The target is steroid Delta-isomerase, with this sequence: MTQKIRDTIERYVELVGSGPTQGIVDLYTEDATVEDPIGTPLRRGHEAIREFYSVFESLDRSTELRTDTVRIAGNHAAFMFDVVTVHGDQRFTVTPIDVMEFDEDGRIVRMRAYWNPEQDMRAEPA

The starting antibody Fv, numbered sequentially along each chain, is: VH: QVQLVQSGAEVKKPGASVKVSCKASGYGEVDPAANWVRQAPGQGLEWMGEIFIESGETYYDEKFQGRVTMTRDTSISTAYMELSRLRSDDTAVYYCARLIFQNMRFHEYWGQGTTVTVSS VL: DIQMTQSPSFLSASVGDRVTITCRASQSIKKYLAWYQQKPEKAPKRLIYKASYLDSGVPSRFSGSGSGTEFTLTISSLQPEDFATYYCQQEKTTPYTFGQGTKLEIK

A model of the two together, with the target as the first chain:
Amino acid sequence: MTQKIRDTIERYVELVGSGPTQGIVDLYTEDATVEDPIGTPLRRGHEAIREFYSVFESLDRSTELRTDTVRIAGNHAAFMFDVVTVHGDQRFTVTPIDVMEFDEDGRIVRMRAYWNPEQDMRAEPA
Amino acid sequence: QVQLVQSGAEVKKPGASVKVSCKASGYGEVDPAANWVRQAPGQGLEWMGEIFIESGETYYDEKFQGRVTMTRDTSISTAYMELSRLRSDDTAVYYCARLIFQNMRFHEYWGQGTTVTVSS
Amino acid sequence: DIQMTQSPSFLSASVGDRVTITCRASQSIKKYLAWYQQKPEKAPKRLIYKASYLDSGVPSRFSGSGSGTEFTLTISSLQPEDFATYYCQQEKTTPYTFGQGTKLEIK
């Protein structure tokens, strides 16, 4: 179980950075929820989750899991990773803390991302 | 909602300077850079330069021959463009445009424009 | 500097027509191209970024394509509110130059 969860986290971070969007969606159960960042409308089910992650398709992006931050307890995990996107000559970096719940197969049932754009997103020349 | 509000119209004589402000207000979250674009009467759009709001780093079109200075005041979310040694062909509408991250999307906003008239 | 050349400079068309505007760069800009619409006495509005992605709230009748040095903006079924001047802008290398514009009038 712990290794399945760790594998899902690593795959999730990789897919956010490279796609395809459907690969991310496939990590989620059919009735899973995403709240990202916390305080925004809850997204439920594969269609809503696909729409959310499709925003990355237009972006030059990369990701890196901060592996020393991964904590797994039962069917729950928390971790940090870096998301870097480039839009024109501008580079945006955000480092969310993601909290996930998993089913018995290591698929994501609930994802909540903790970050605040005003405090946790940095913008600089590319 | 985010709004970019620019300072009012200016009438200047040749040789003077003008400083145009561009204030972001509303629910804007991250504002990496302000771009300045001008449009002479009946002409197309001309990119002048940009300033990165956090760092203050600037990039200018060489056409302005060191006559342009872009600054910002992060405490009031305001970017500035100053053009010195004005000539009659500097008569134009001056726009600011800012890329703002909000609601998981990047949005480009434009100010209403500031008319600068340079007449002798 | 990268020169951006639009064609045509002027276009007259009827409501419901399919309209295509072309933008050519003097050197490769990959996909770093935006399309803008400007109505009289208004600020420009971005329609498309990165050659083919619609900005939020832009009607689906607008589409963009191309890469390298040649790009197109297409309006699939022209509406009365599409009367405007259209500009391309390269976003690869400063100065971020605009094309000279295409003035679209509705017959």

Every structure and binding outcome here is computed, and none is measured.

The first candidate modifies the binder through heavy-chain P32L, and its predicted affinity holds steady. In CDR-H1, the proline rests against target Q90, F92 and A123, while leucine keeps F92 and trades the other two for M121. Nearby heavy-chain E29 and V30 lose or swap partners, so gains and losses may cancel. The starting design stays in place.

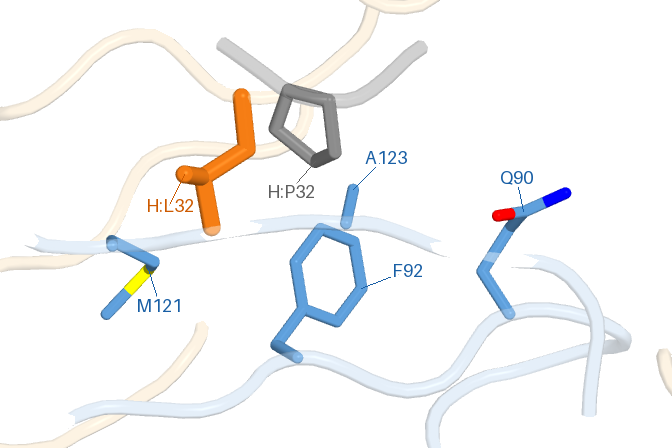
Heavy-chain P32L with target Q90, F92, M121 and A123, showing the old side chain in gray, the new one in orange and target residues in blue. Here and below, any dashes link polar atoms that lie close in one sampled model; the text counts only contacts that most of the models share.

The light-chain Y96H variant is predicted to bind the target better. At this CDR-L3 position, both tyrosine and histidine lie against target D89 and hydrogen-bond to it, so the contacts do not explain the gain. A smaller ring that can carry positive charge may suit the aspartate. This becomes the best design so far.

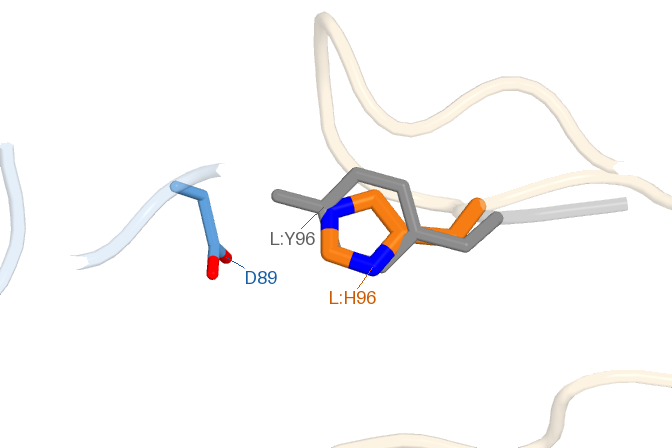
Light-chain Y96H beside target D89.

All told, the candidate with heavy-chain E54L and M104I is expected to bind far more weakly. Beforehand, E54 in CDR-H2 only grazes target A123, whereas M104 in CDR-H3 nestles among target P37, F52 and W115. Branched isoleucine may fit poorly where flexible methionine sits, but the variant has no reliable modelled placement, and neither edit can be singled out. Both are dropped.

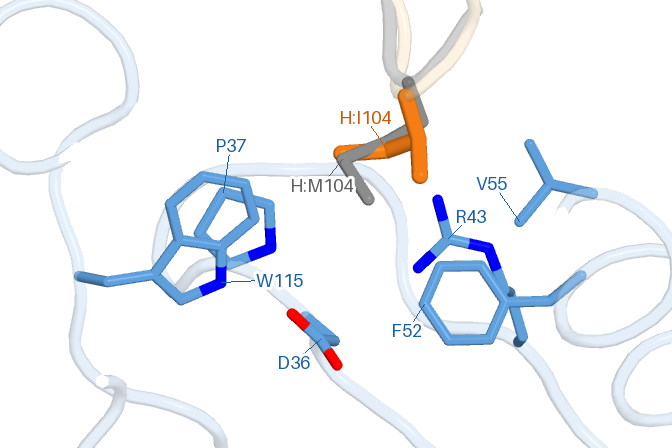
Heavy-chain M104I with target D36, P37, R43, F52, V55 and W115.

Per the model, binding after light-chain Y49A moves neither up nor down appreciably. This framework tyrosine hydrogen-bonds to target S58 and leans on S58 and H87, while alanine merely brushes H87. Light-chain R46 gains a hydrogen bond to target H87, and light-chain Y32 settles against target D60, which may compensate. The tyrosine is retained.

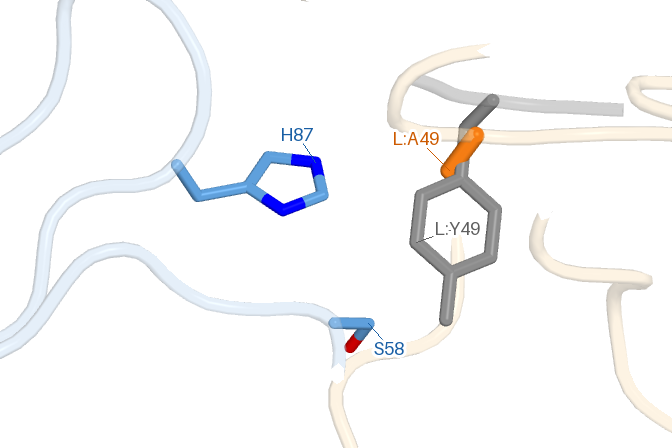
Light-chain Y49A near target S58 and H87.

The heavy-chain A33I candidate is predicted to bind far more tightly than the best design so far. Alanine in CDR-H1 hardly reaches target Q90, but isoleucine presses against both Q90 and F92, and heavy-chain E50 gains a hydrogen bond to target Q90. The larger hydrophobic side chain probably fills spare room over these strand residues, outweighing contacts lost elsewhere. The edit is carried forward.

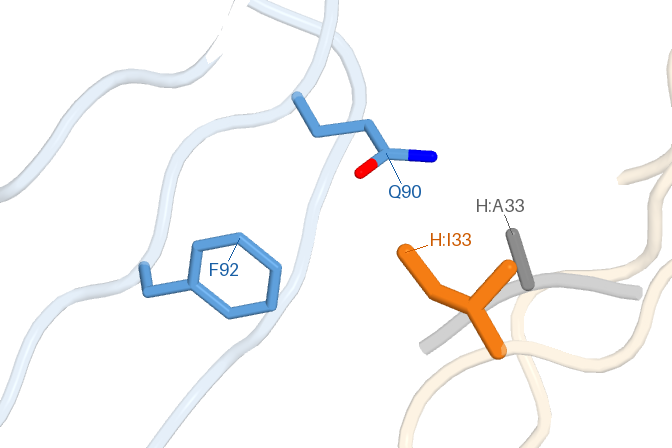
Heavy-chain A33I with target Q90 and F92.

The model suggests that light-chain K92N and T93K together leave affinity higher than before. In CDR-L3, position 92 keeps its backbone-to-backbone hydrogen bond with target D89, and position 93 still only skims that residue. Shifting the lysine along may place its charge more favorably near the aspartate, though the contacts show no cause. Both edits are kept.

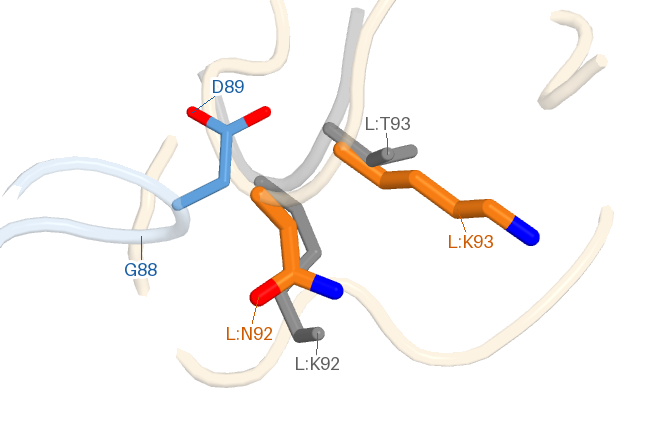
Light-chain K92N and T93K with target G88 and D89.

Heavy-chain F101W and light-chain Y32F modify the next candidate, and its predicted affinity falls sharply. In CDR-H3, tryptophan keeps target W115 and M121 but loses P117. In CDR-L1, phenylalanine still meets target H87 and G88 but lacks the hydroxyl that bonds to D60. Either loss could matter, and neither edit is kept.

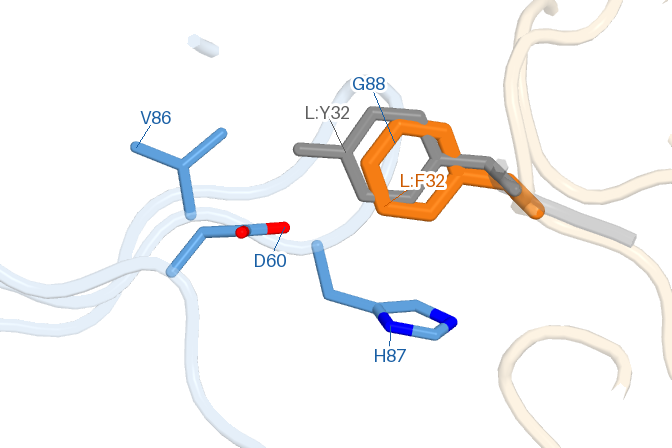
Light-chain Y32F with target D60, V86, H87 and G88.

The heavy-chain E54D variant is expected to bind about as well as the best design so far. The CDR-H2 glutamate makes only glancing contact with target R122, and the shorter aspartate has no stable partner. Keeping the charge at such a peripheral site probably changes little. E54 stays.

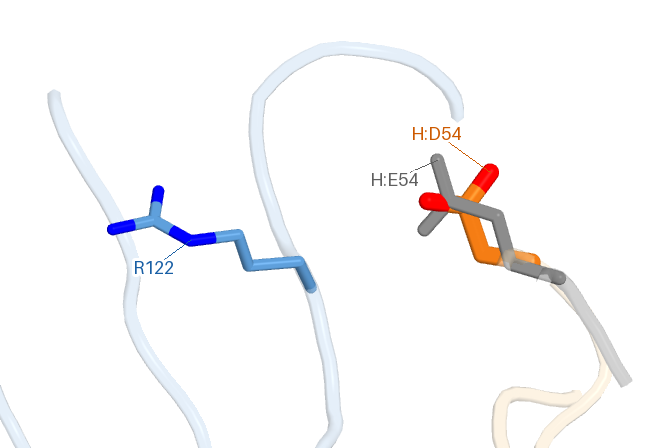
Heavy-chain E54D near target R122.

Overall, the heavy-chain F52I candidate binds far more weakly in the prediction. The CDR-H2 phenylalanine lies across target A123, E124 and P125, whereas isoleucine reaches only A123. Other contacts go too, including heavy-chain F101 with target P117 and the backbone bond from light-chain N92 to target D89. The flat ring may therefore help seat the whole binder, and it is retained.

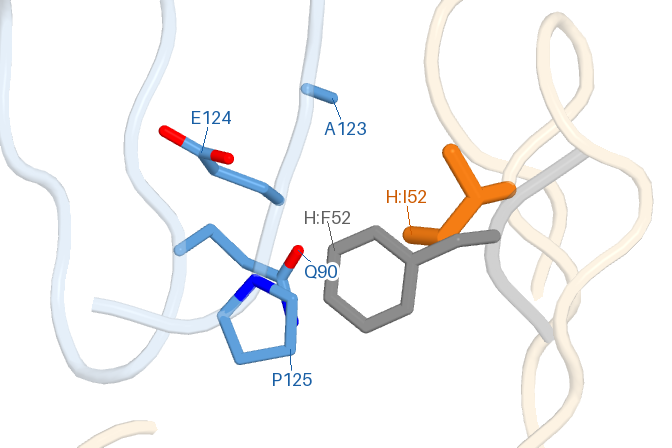
Heavy-chain F52I with target Q90, A123, E124 and P125.

After heavy-chain L99R, modelled binding moves downward relative to the best design so far. The CDR-H3 leucine sits against target F92. Arginine exchanges that contact for a hydrogen bond to target Q90, and heavy-chain F101 loses target P117. The new bond probably cannot repay the lost hydrophobic contact and the cost of confining a charge, so leucine stays.

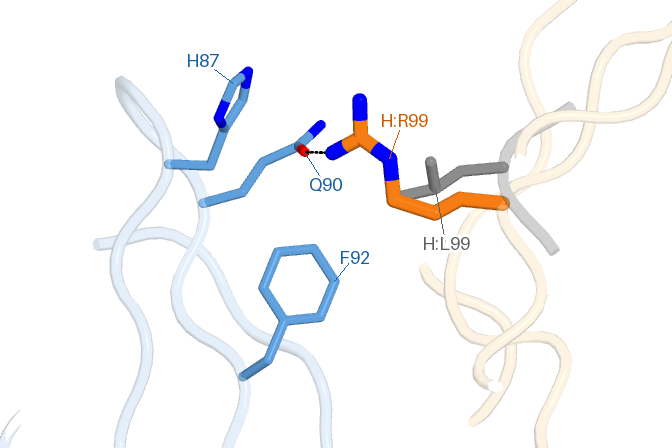
Heavy-chain L99R with target H87, Q90 and F92.

The light-chain Y32L candidate is computed to bind less tightly than the best design so far. Leucine still touches target H87 but gives up the tyrosine's contact with G88 and its hydrogen bond to D60. Light-chain Y49 also parts from target S58, and light-chain K50 loses its salt bridge to target D60. The tyrosine seems to support a wider polar network, and the edit is set aside.

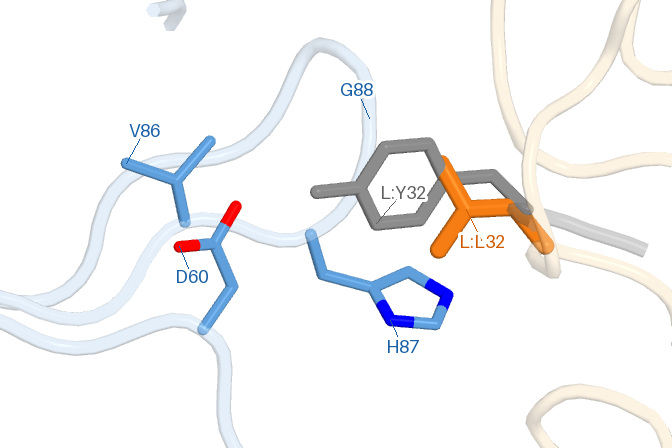
Light-chain Y32L with target D60, V86, H87 and G88.

The model suggests that heavy-chain E57Q leaves affinity roughly where it is. Glutamate and glutamine have similar shapes, and both rest on target P125 from CDR-H2, so the charge appears to matter little here. The edit is not carried forward.

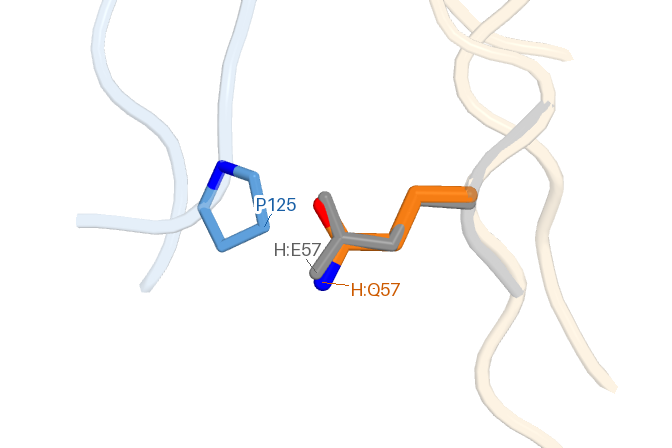
Heavy-chain E57Q beside target P125.

With heavy-chain E29I, the binder's predicted affinity rises. Either side chain at this CDR-H1 position scarcely meets target E118, and heavy-chain P32 loses its close contact with target F92, so the contacts do not account for the gain. Removing a negative charge near the target's glutamate may ease repulsion. The edit joins the best design so far.

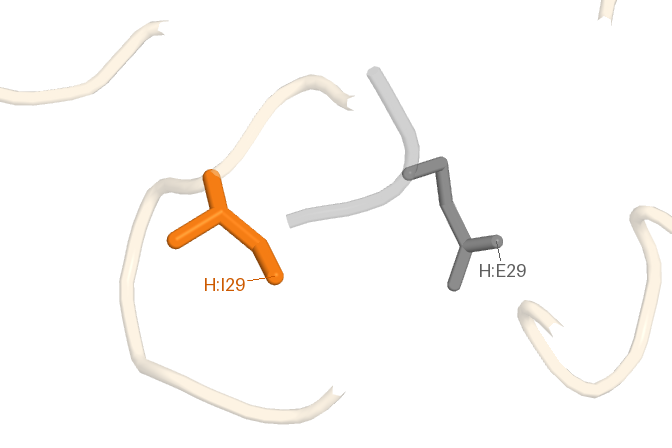
Heavy-chain E29I, with the old binder laid onto the new pose and no target residue close enough to draw.

The heavy-chain F52V variant is predicted to bind far worse. No dependable bound structure emerges, so its contacts cannot be described. Valine is smaller than isoleucine and presumably also fails to cover target A123, E124 and P125 as the ring does. The edit is discarded.

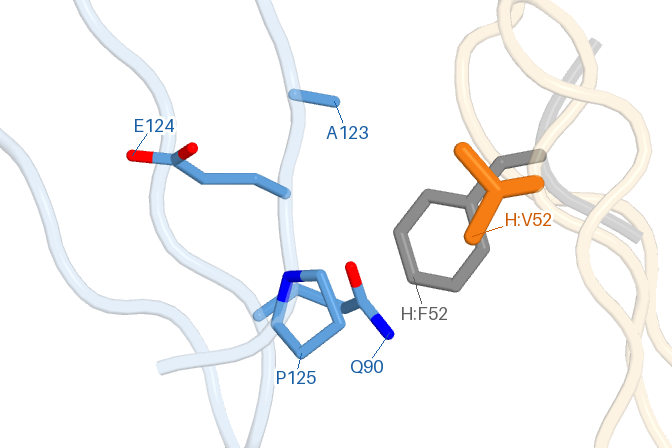
Heavy-chain F52V with target Q90, A123, E124 and P125.

Taken together, heavy-chain P32L and F52Y give a candidate expected to bind more strongly. Proline by now only brushes target F92 and A123, while leucine fits against both and against M121. Tyrosine preserves the ring's contacts with target A123, E124 and P125, and heavy-chain F106 picks up target L59. P32L alone makes little difference in the starting design, but its neighbors have since changed, so the credit cannot be assigned to either edit. Both are carried forward.

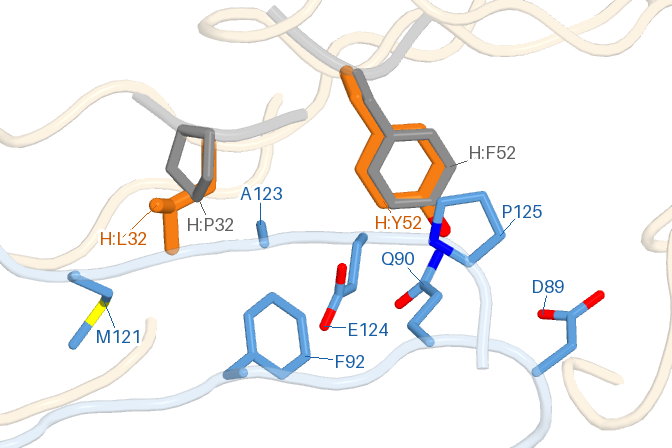
Heavy-chain F52Y and P32L with target D89, Q90, F92, M121, A123, E124 and P125.

Per the model, heavy-chain R105N with light-chain E91Y moves binding downward. In CDR-H3, asparagine keeps little of the arginine's contact with target V55. In CDR-L3, tyrosine lies against target H87 and G88 but forfeits the glutamate's hydrogen bond to H87, and the backbone bond to target D89 passes from light-chain N92 to Y91. Either edit could be responsible, and both are dropped.

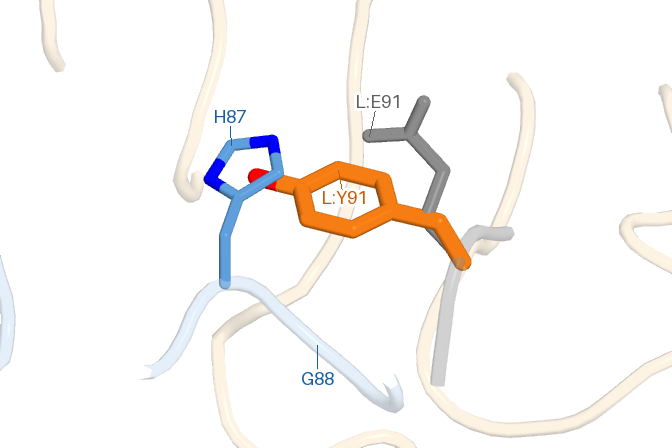
Light-chain E91Y with target H87 and G88.

The heavy-chain R105Y candidate is predicted to bind about as tightly as the best design so far. Tyrosine leans on target V55 just as arginine does, which suggests that this helical patch accepts a large side chain with or without a charge. The arginine stays.

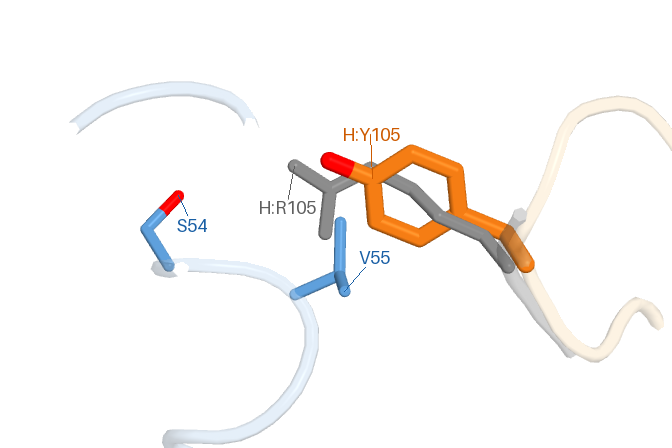
Heavy-chain R105Y with target S54 and V55.

The best design overall carries heavy-chain E29I, P32L, A33I and F52Y with light-chain K92N, T93K and Y96H, and it is predicted to bind far better than the start. Its sequence is: VH: QVQLVQSGAEVKKPGASVKVSCKASGYGIVDLIANWVRQAPGQGLEWMGEIYIESGETYYDEKFQGRVTMTRDTSISTAYMELSRLRSDDTAVYYCARLIFQNMRFHEYWGQGTTVTVSS VL: DIQMTQSPSFLSASVGDRVTITCRASQSIKKYLAWYQQKPEKAPKRLIYKASYLDSGVPSRFSGSGSGTEFTLTISSLQPEDFATYYCQQENKTPHTFGQGTKLEIK

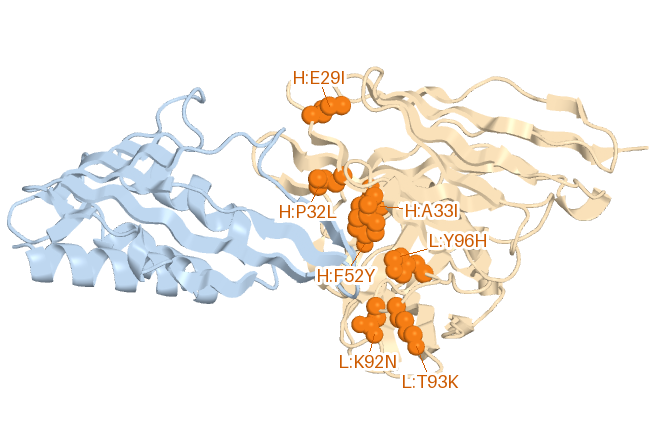
The whole final complex, with the target in pale blue, the binder in pale orange and side chains that differ from the start as orange spheres.

Against this target, the predictions favor a largely hydrophobic heavy-chain surface. Aliphatic side chains at heavy-chain 32, 33 and 99 gather around target F92, with isoleucine at 33 giving the clearest gain. Heavy-chain 52 calls for an aromatic ring, phenylalanine or tyrosine, across target A123 to P125. Heavy-chain F101 and M104 cover target W115 and its surroundings and are sensible to keep, although each is changed only alongside another edit.

On the light-chain side, the predictions favor polar partners: Y32 and K50 for target D60, E91 for target H87, and H96 and the backbone of N92 for target D89. They disfavor small branched residues at heavy-chain 52, arginine at heavy-chain 99 and leucine at light-chain 32, and they prefer isoleucine to glutamate at heavy-chain 29. Heavy-chain 54, 57 and 105 and light-chain 49 appear more forgiving, at least toward the single edits tried there.